Design review of a nanobody against the Clostridium spore protease YyaC

The starting design was a 115-residue nanobody (VHH) modelled against YyaC, a spore protease from Clostridium. All effects on binding described here, like the structures behind them, were predicted by computation and not measured in experiments.

Target sequence: MKCHLSNIKENSEMKDELITYLNNLITEKISIKKYNSITIACIGTDRCTGDSLGPIVGDLLERKKWGNVNIVGSLEYPLHAKNIEERMGCVPDDSLIIGIDACLGDLKSIGCIRIEDKSLHPGAGVNKDLPPVGDISITGIVNLSGCLGFMTLQNTRLYTVIELAKCIANTLSEVIPFVDLNIETEEFMEEIIL

Starting nanobody: QVQLVESGGGLVQAGGSLRLSCAASGFSFSTSTAAWYRQAPGKEREWVAAINSSGSLIKYADSVKGRFTISRDNAKNTVYLQMNSLKPEDTAVYYCYVPADYDYWGQGTQVTVSA

In silico complex, binder last:
């Protein structure tokens, strides 16, 4: 699901659709597999404005008092190419992982948030292969896609990144605290039936 | 000027009911989650109930499930806590919390439940 910042700020119905979509994805995941925690993996660094989306989201969320929720990646302790394998290796196997990252897109998509039922592939903008991250992805489209992805990320307006980060953090704050990880899973129900 | 103002606290006998209100002004209440916390003397502040911006998602602490009901009226910028079947253990200062662009807290309202 993709939604532009201007529609979210001015239209409560569009915001509710985004919240409902994220809640439905999470509910679907926890109906299939038992999770004991949620991990929000905030990918990026502050060395580049366009790649600072994840770290800024992480900073906004660290102040929240959410039980059973881990925040990985912040401005102080970025989750980046050199440490992502090690740090994600420390996340429990029974944690539902939501990946947060910046991306590039077409002109009409700049300033949009995208929520998808798939893993993130970090490092695409810097032409580097990194392991996929997460069960659900949330990306902010910070600038135009093209052959100069890293240079485009460097020249991205910080204002755009901050507005996307605030919106992502708010969307997560509207859903994550309400998730009930104690519901019965399909795995348990399949054991009973079979 | 940003304000969160709680009201509706007081003294009530065990088994009684109270309705708390929290009126918000000076920020985007209708786009934010709202919650109630409480703090008993000598204890840490604890979460009680939360409601998202549309009211589509609601969660209660186990200690209050079935007795307390959170609701909101976005037209009035107000969040409510209906407290039924009150127990002496519910005695605390109750705080309204709204995690908007900043973490906004009310000043608190005293609830005292006598045996």

Residues are numbered sequentially along each chain, not by an antibody scheme. The nanobody sat against a largely helical patch of the target. In CDR1, the backbone of T31 hydrogen-bonded to target K15, while T33 hydrogen-bonded to target E174 and lay against F178. In CDR2, A50, N52, L57 and K59 also met target F178. N52 rested against target E174, S53 hydrogen-bonded to it, L57 reached target N23 and V175, and K59 hydrogen-bonded to the backbone of target V179.

Each mutant was made from the best design at that point, called the parent, and compared with it. All mutations were in the nanobody.

Mutant 1. S32D + L57I made predicted binding much weaker. In the parent, S32 in CDR1 had grazed target E174, and L57 in CDR2 had rested on target N23, V175 and F178. The mutant could not be placed reliably, so its contacts were unknown. An aspartate near E174 might have been repelled, or the branching of isoleucine might have fitted poorly, but the two were not tested apart.

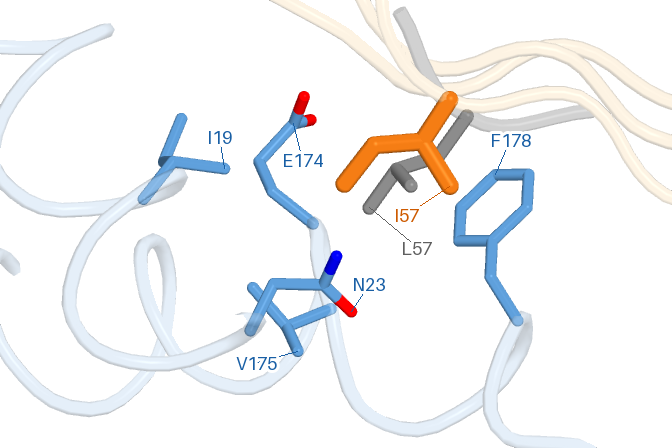
L57I beside target N23, V175 and F178, with the old side chain gray, the new one orange and target residues blue. Only one of the repeated predictions is pictured each time, with dashes for its possible hydrogen bonds; the text goes by what most predictions agree on, which may be fewer bonds.

Mutant 2. Y102D left predicted binding about the same. Neither tyrosine nor aspartate at this CDR3 position kept steady contact with the target. Nanobody S56 gained a hydrogen bond to target D16 without evident benefit, and the starting design remained the parent.

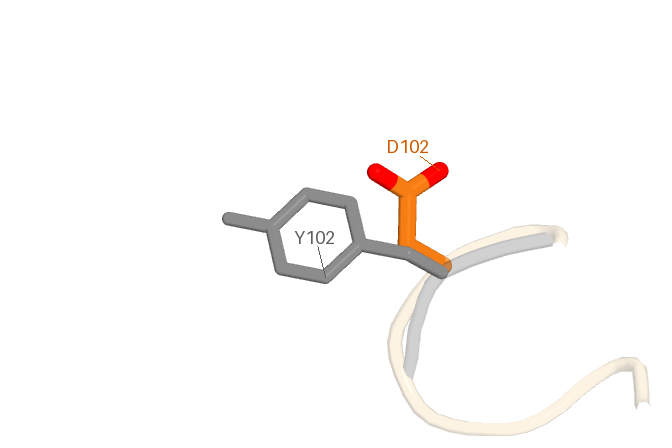
Y102D, with the old binder laid onto the new pose and no target residue near enough to draw.

Mutant 3. I58W + K59F was predicted to bind far more weakly, with no dependable pose. In CDR2, I58 had only brushed target F178, whereas K59 had lain against it and hydrogen-bonded to the backbone of V179. Phenylalanine has no side-chain donor for such a bond, and two new aromatic rings may have crowded the loop. Either mutation could have been responsible.

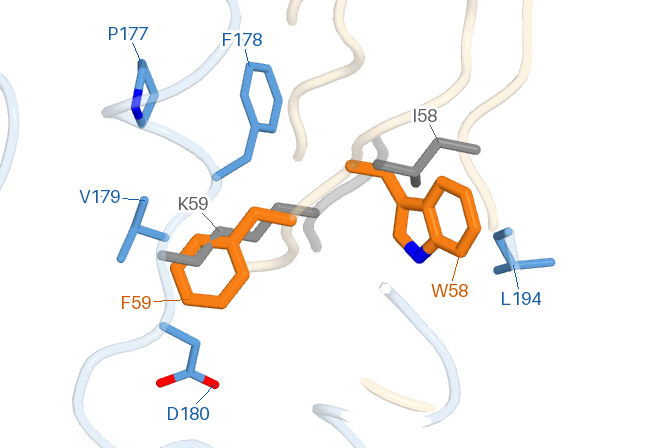
K59F and I58W near target P177, F178, V179 and D180.

Mutant 4. With T31S + L57M, predicted binding was essentially unchanged, and the parent was kept. S31 in CDR1 retained the backbone hydrogen bond to target K15 and added one to N170. M57 covered target N23, V175 and F178 as leucine had, suggesting that a flexible hydrophobic side chain could fill the same space.

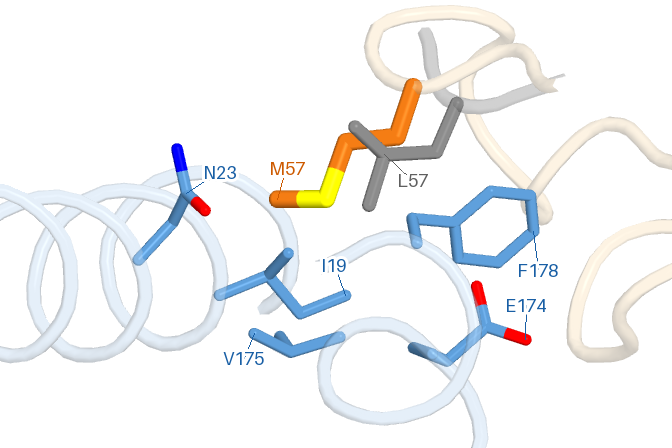
L57M beside target N23, V175 and F178.

Mutant 5. Predicted binding was much weaker for L57P + P99L, and the model settled on no clear arrangement. L57 had covered target N23, V175 and F178, while P99 in CDR3 had just reached target K64. Proline at 57 would offer less reach and constrain the backbone, and removing the proline at 99 could have altered CDR3. Their effects could not be separated.

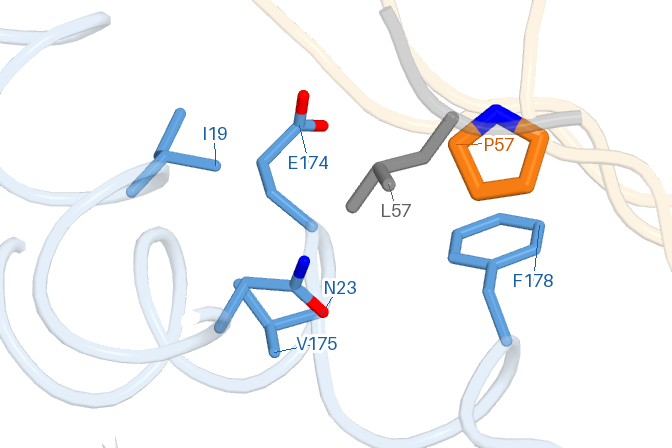
L57P with target N23, V175 and F178.

Mutant 6. S53I alone made predicted binding far weaker. This CDR2 serine had hydrogen-bonded to target E174 through both backbone and side chain. No reliable pose emerged for the mutant, but the likely cause was the exchange of a small hydroxyl-bearing side chain for a bulky nonpolar one beside a carboxylate.

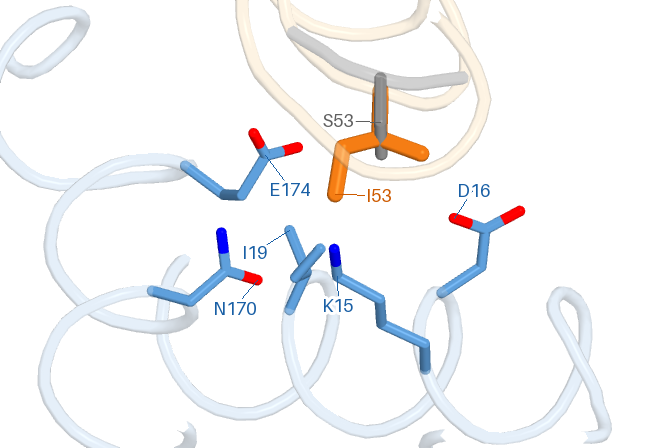
S53I, laid onto the earlier design's pose, near target K15, D16, N170 and E174.

Mutant 7. A50I was predicted to bind more tightly and became the parent. Alanine at this CDR2 position had contacted only target F178, while isoleucine reached P177 as well, plausibly extending the nonpolar contact. The gain may also have arisen elsewhere: nanobody S30 made a backbone hydrogen bond to target N11, T31 settled against N11, and P99 closed in on target K64.

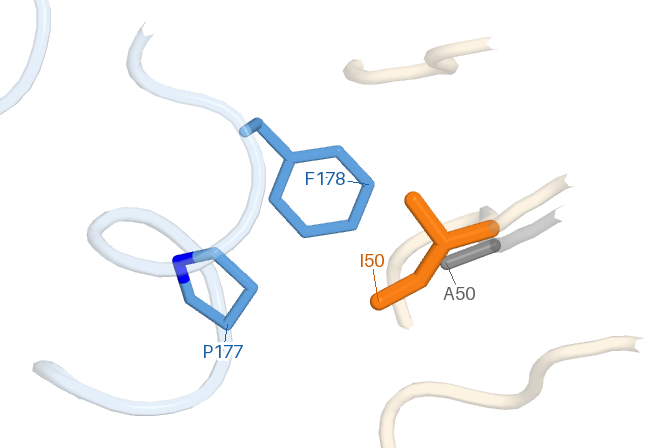
A50I next to target P177 and F178.

Mutant 8. Y102D, now on the A50I parent, gave weaker predicted binding. Y102 had lightly touched target R63, and the aspartate held no steady contact. The pose shifted: nanobody S54 gained a hydrogen bond to target D16, but S30 and T31 lost target N11, and T31 lost a backbone hydrogen bond to N170. A mutation that had been neutral in the starting design thus carried a cost here.

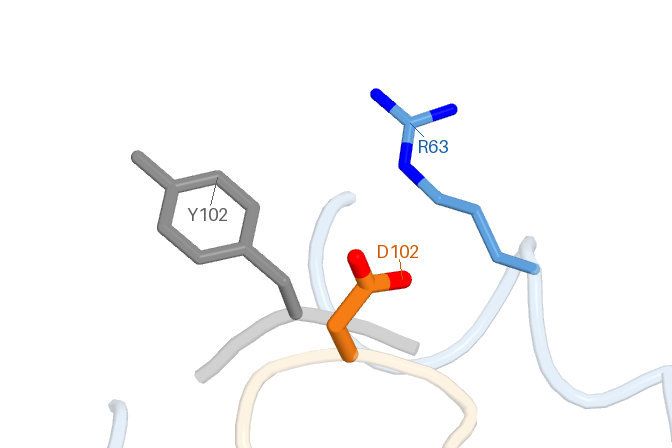
Y102D near target R63.

Mutant 9. N52S + Y102F was predicted to bind much more weakly. N52 in CDR2 had hydrogen-bonded to the backbone of target E174 and lain against E174 and F178; the shorter serine kept only F178. F102 lost the tyrosine's faint contact with target R63. The nanobody moved, engaging target D16 through S54 and S56 while giving up CDR1 contacts with N11 and N170. Losing the hold on E174 was a plausible cause, though N52S was not isolated.

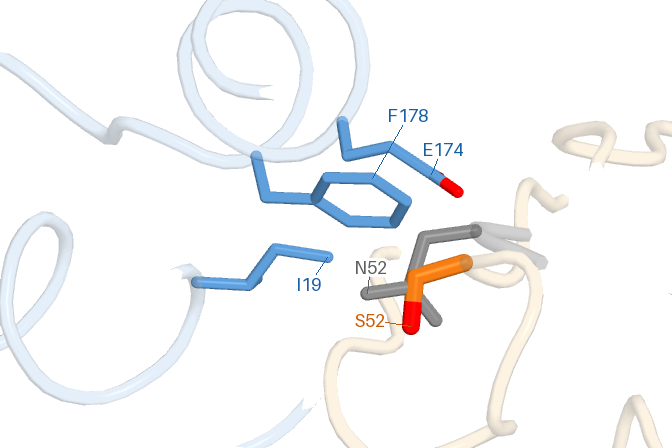
N52S with target I19, E174 and F178.

Mutant 10. N52K also left predicted binding far weaker, and no trustworthy pose was found. Lysine might seem a natural partner for target E174, but the asparagine had bonded to that residue's backbone while fitting against E174 and F178. A long, charged side chain probably could not reproduce this geometry.

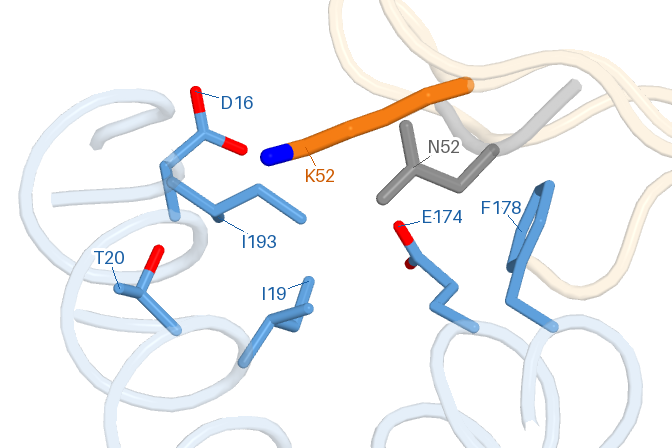
N52K among target D16, I19, E174 and F178.

Mutant 11. For S30N + L57E, predicted binding was much weaker and the placement uncertain. S30 in CDR1 had bonded to target N11 through its backbone, which asparagine could in principle still do. L57E put a charge where leucine had covered target N23, V175 and F178, close to the acidic E174. That made it the likelier culprit, although the pair did not establish this.

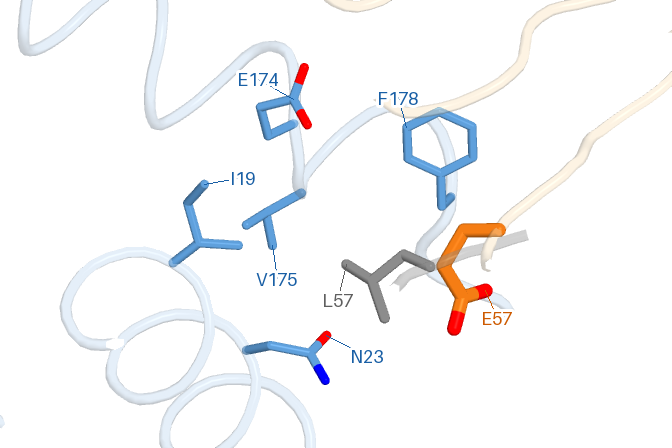
L57E beside target N23, E174, V175 and F178.

Mutant 12. T31N was predicted to bind more weakly. Threonine had rested against target N11 and made backbone hydrogen bonds to K15 and N170, whereas asparagine only skimmed K15, N170 and E174. Nanobody S30 also lost its bond to target N11, and N52 and P99 loosened against target E174 and K64, respectively. The new side chain may have unseated CDR1.

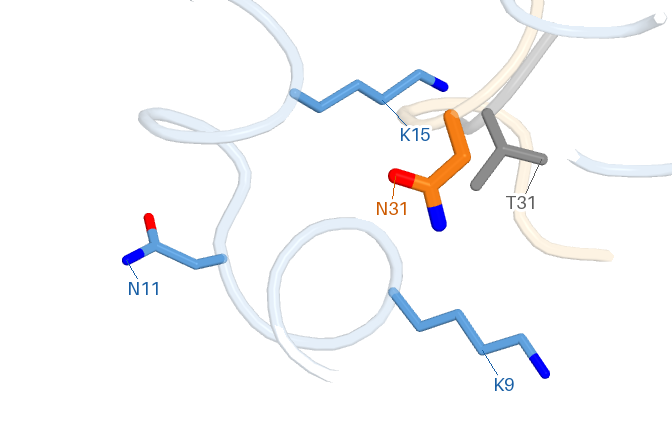
T31N near target K9, N11 and K15.

Mutant 13. D101N weakened predicted binding. The backbone of D101 in CDR3 had hydrogen-bonded to target R63, and the asparagine kept no steady contact. CDR1 again lost target N11 and N170. Since the original bond came from the backbone, the effect was probably indirect, with the negative charge perhaps holding the loop near target R63 and K64.

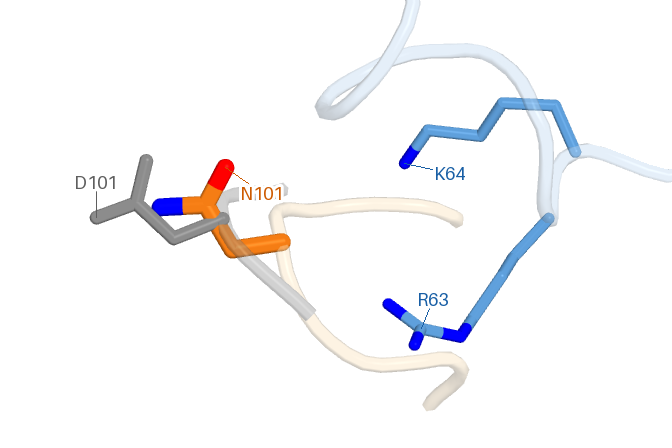
D101N with target R63 and K64.

Mutant 14. P99D gave stronger predicted binding and was carried forward alongside A50I. Proline had lain against target K64 and made a backbone hydrogen bond to it. Aspartate formed salt bridges with both R63 and K64, giving this basic patch a complementary charge. That apparently outweighed the loss of CDR1 contacts with target N11 and N170, perhaps helped by a new hydrogen bond from nanobody S54 to target D16.

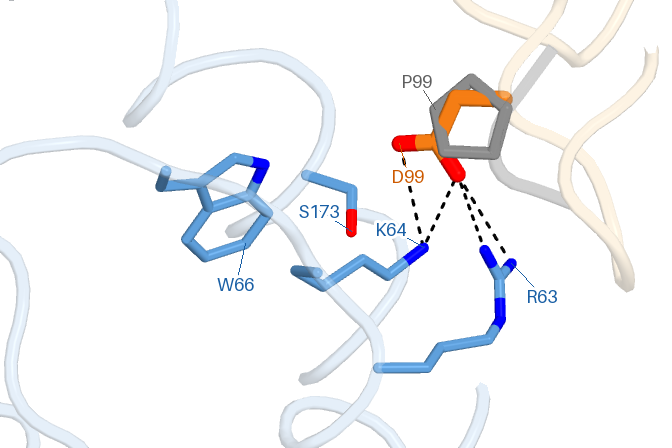
P99D beside target R63, K64 and W66.

Mutant 15. I50G + Y102D was predicted to bind more tightly and became the parent. Glycine kept only a trace of the isoleucine's contact with target F178, and D102 lost the tyrosine's light touch on R63. Nanobody T33 traded its hydrogen bonds to target E174 for close packing, and S54 lost its bond to D16. Meanwhile, nanobody K59 came to rest against target V179, and framework K65 formed a salt bridge with target D180. Removing bulk at 50 may have let the nanobody settle differently, but neither mutation was tested alone on this parent.

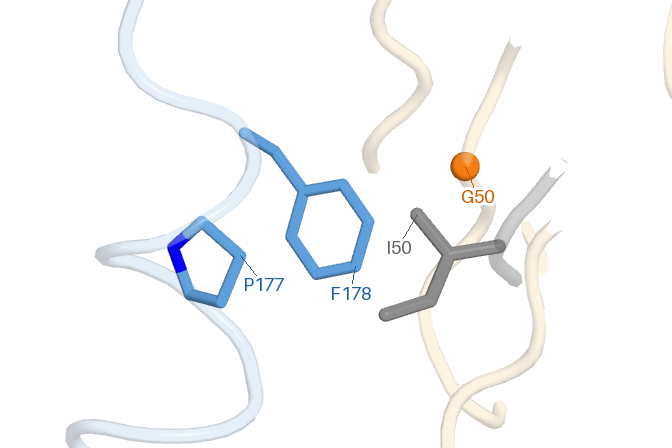
I50G next to target P177 and F178.

Mutant 16. N52H made predicted binding much weaker and left the pose unresolved. The parent's asparagine had still been bonded to the backbone of target E174 and fitted against E174 and F178. Histidine can also donate a hydrogen bond, so its larger, rigid ring was probably the difficulty.

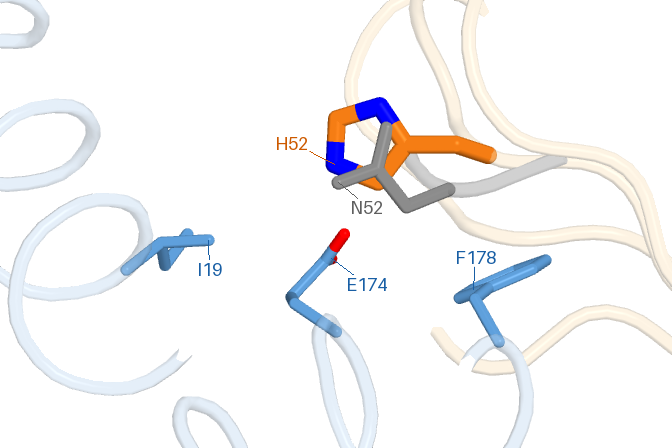
N52H with target I19, E174 and F178.

Mutant 17. D103E produced no appreciable change in predicted binding and was not kept. Aspartate at this CDR3 position had grazed target R63, and the longer glutamate formed a salt bridge with the target's K65. The contacts did not explain why this brought no gain.

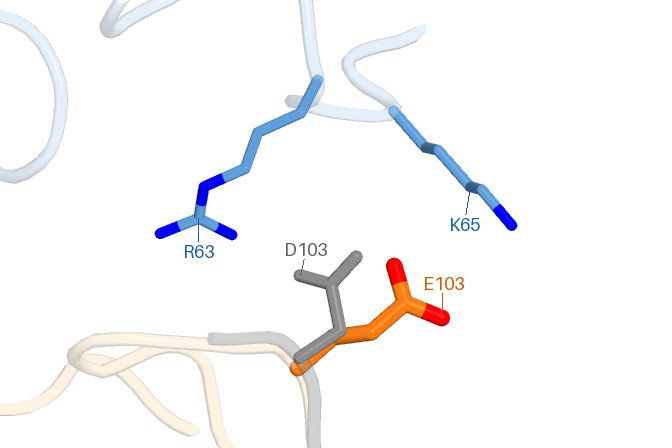
D103E near target R63 and K65.

Mutant 18. D99P, which restored the original proline, was predicted to bind more weakly. In this parent, D99 had lain against target K64 and formed a salt bridge with it. Proline made only glancing contact, and nanobody K59 lost its packing against target V179. The reversal supported the value of an acidic side chain at 99.

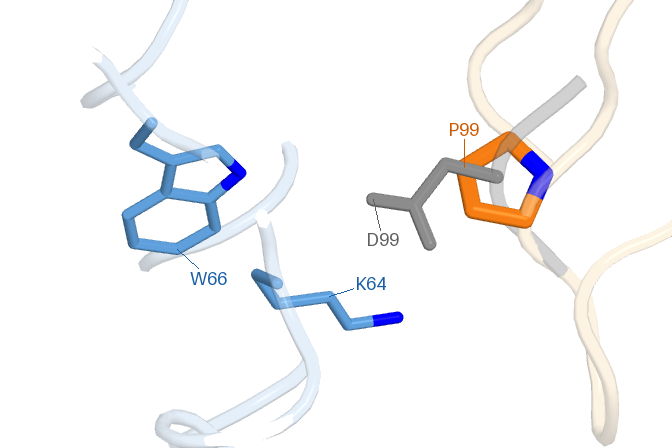
D99P beside target K64 and W66.

The best design was mutant 15, which differed from the start by A50G + P99D + Y102D. It was predicted to bind far more tightly than the starting design, and its interface was modelled with confidence.

Final nanobody: QVQLVESGGGLVQAGGSLRLSCAASGFSFSTSTAAWYRQAPGKEREWVAGINSSGSLIKYADSVKGRFTISRDNAKNTVYLQMNSLKPEDTAVYYCYVDADDDYWGQGTQVTVSA

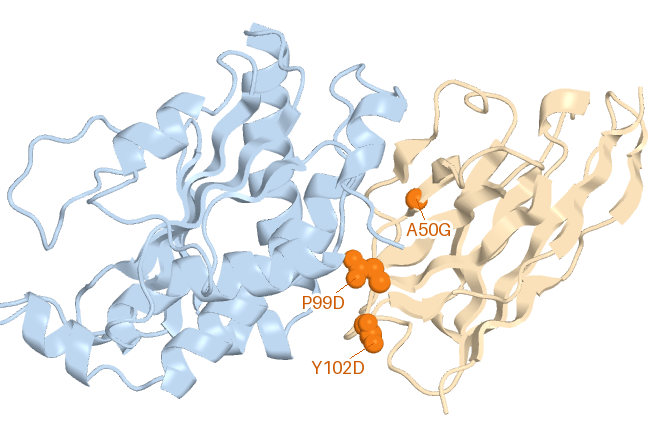
The whole final complex, with the target pale blue, the nanobody pale orange and the side chains that differ from the start as orange spheres.

Overall, the predictions favored a close fit around target E174 and F178, flanked by complementary charges. Nanobody T33, N52, L57 and K59 surrounded F178, while N52 and S53 hydrogen-bonded to E174. Position 52 favored asparagine, and position 53 a small hydrogen-bonding side chain. Position 57 appeared to suit leucine or methionine against target N23, V175 and F178. Lysines at nanobody 59 and 65 suited the target's V179 backbone and D180, respectively. The best-supported gain came from aspartate at 99 facing target K64, which was tested in both directions. Positions 50 and 102 depended on context: isoleucine at 50 improved on alanine, yet the best design paired glycine there with D102.

The predictions argued against lysine or histidine at 52, isoleucine at 53 and a return to proline at 99, and against T31N and D101N in the A50I background. N52S, K59F and isoleucine, proline or glutamate at 57 also warranted caution, although each was seen only with a second mutation. An added hydrogen bond or salt bridge at the edge of the site did not by itself guarantee stronger predicted binding.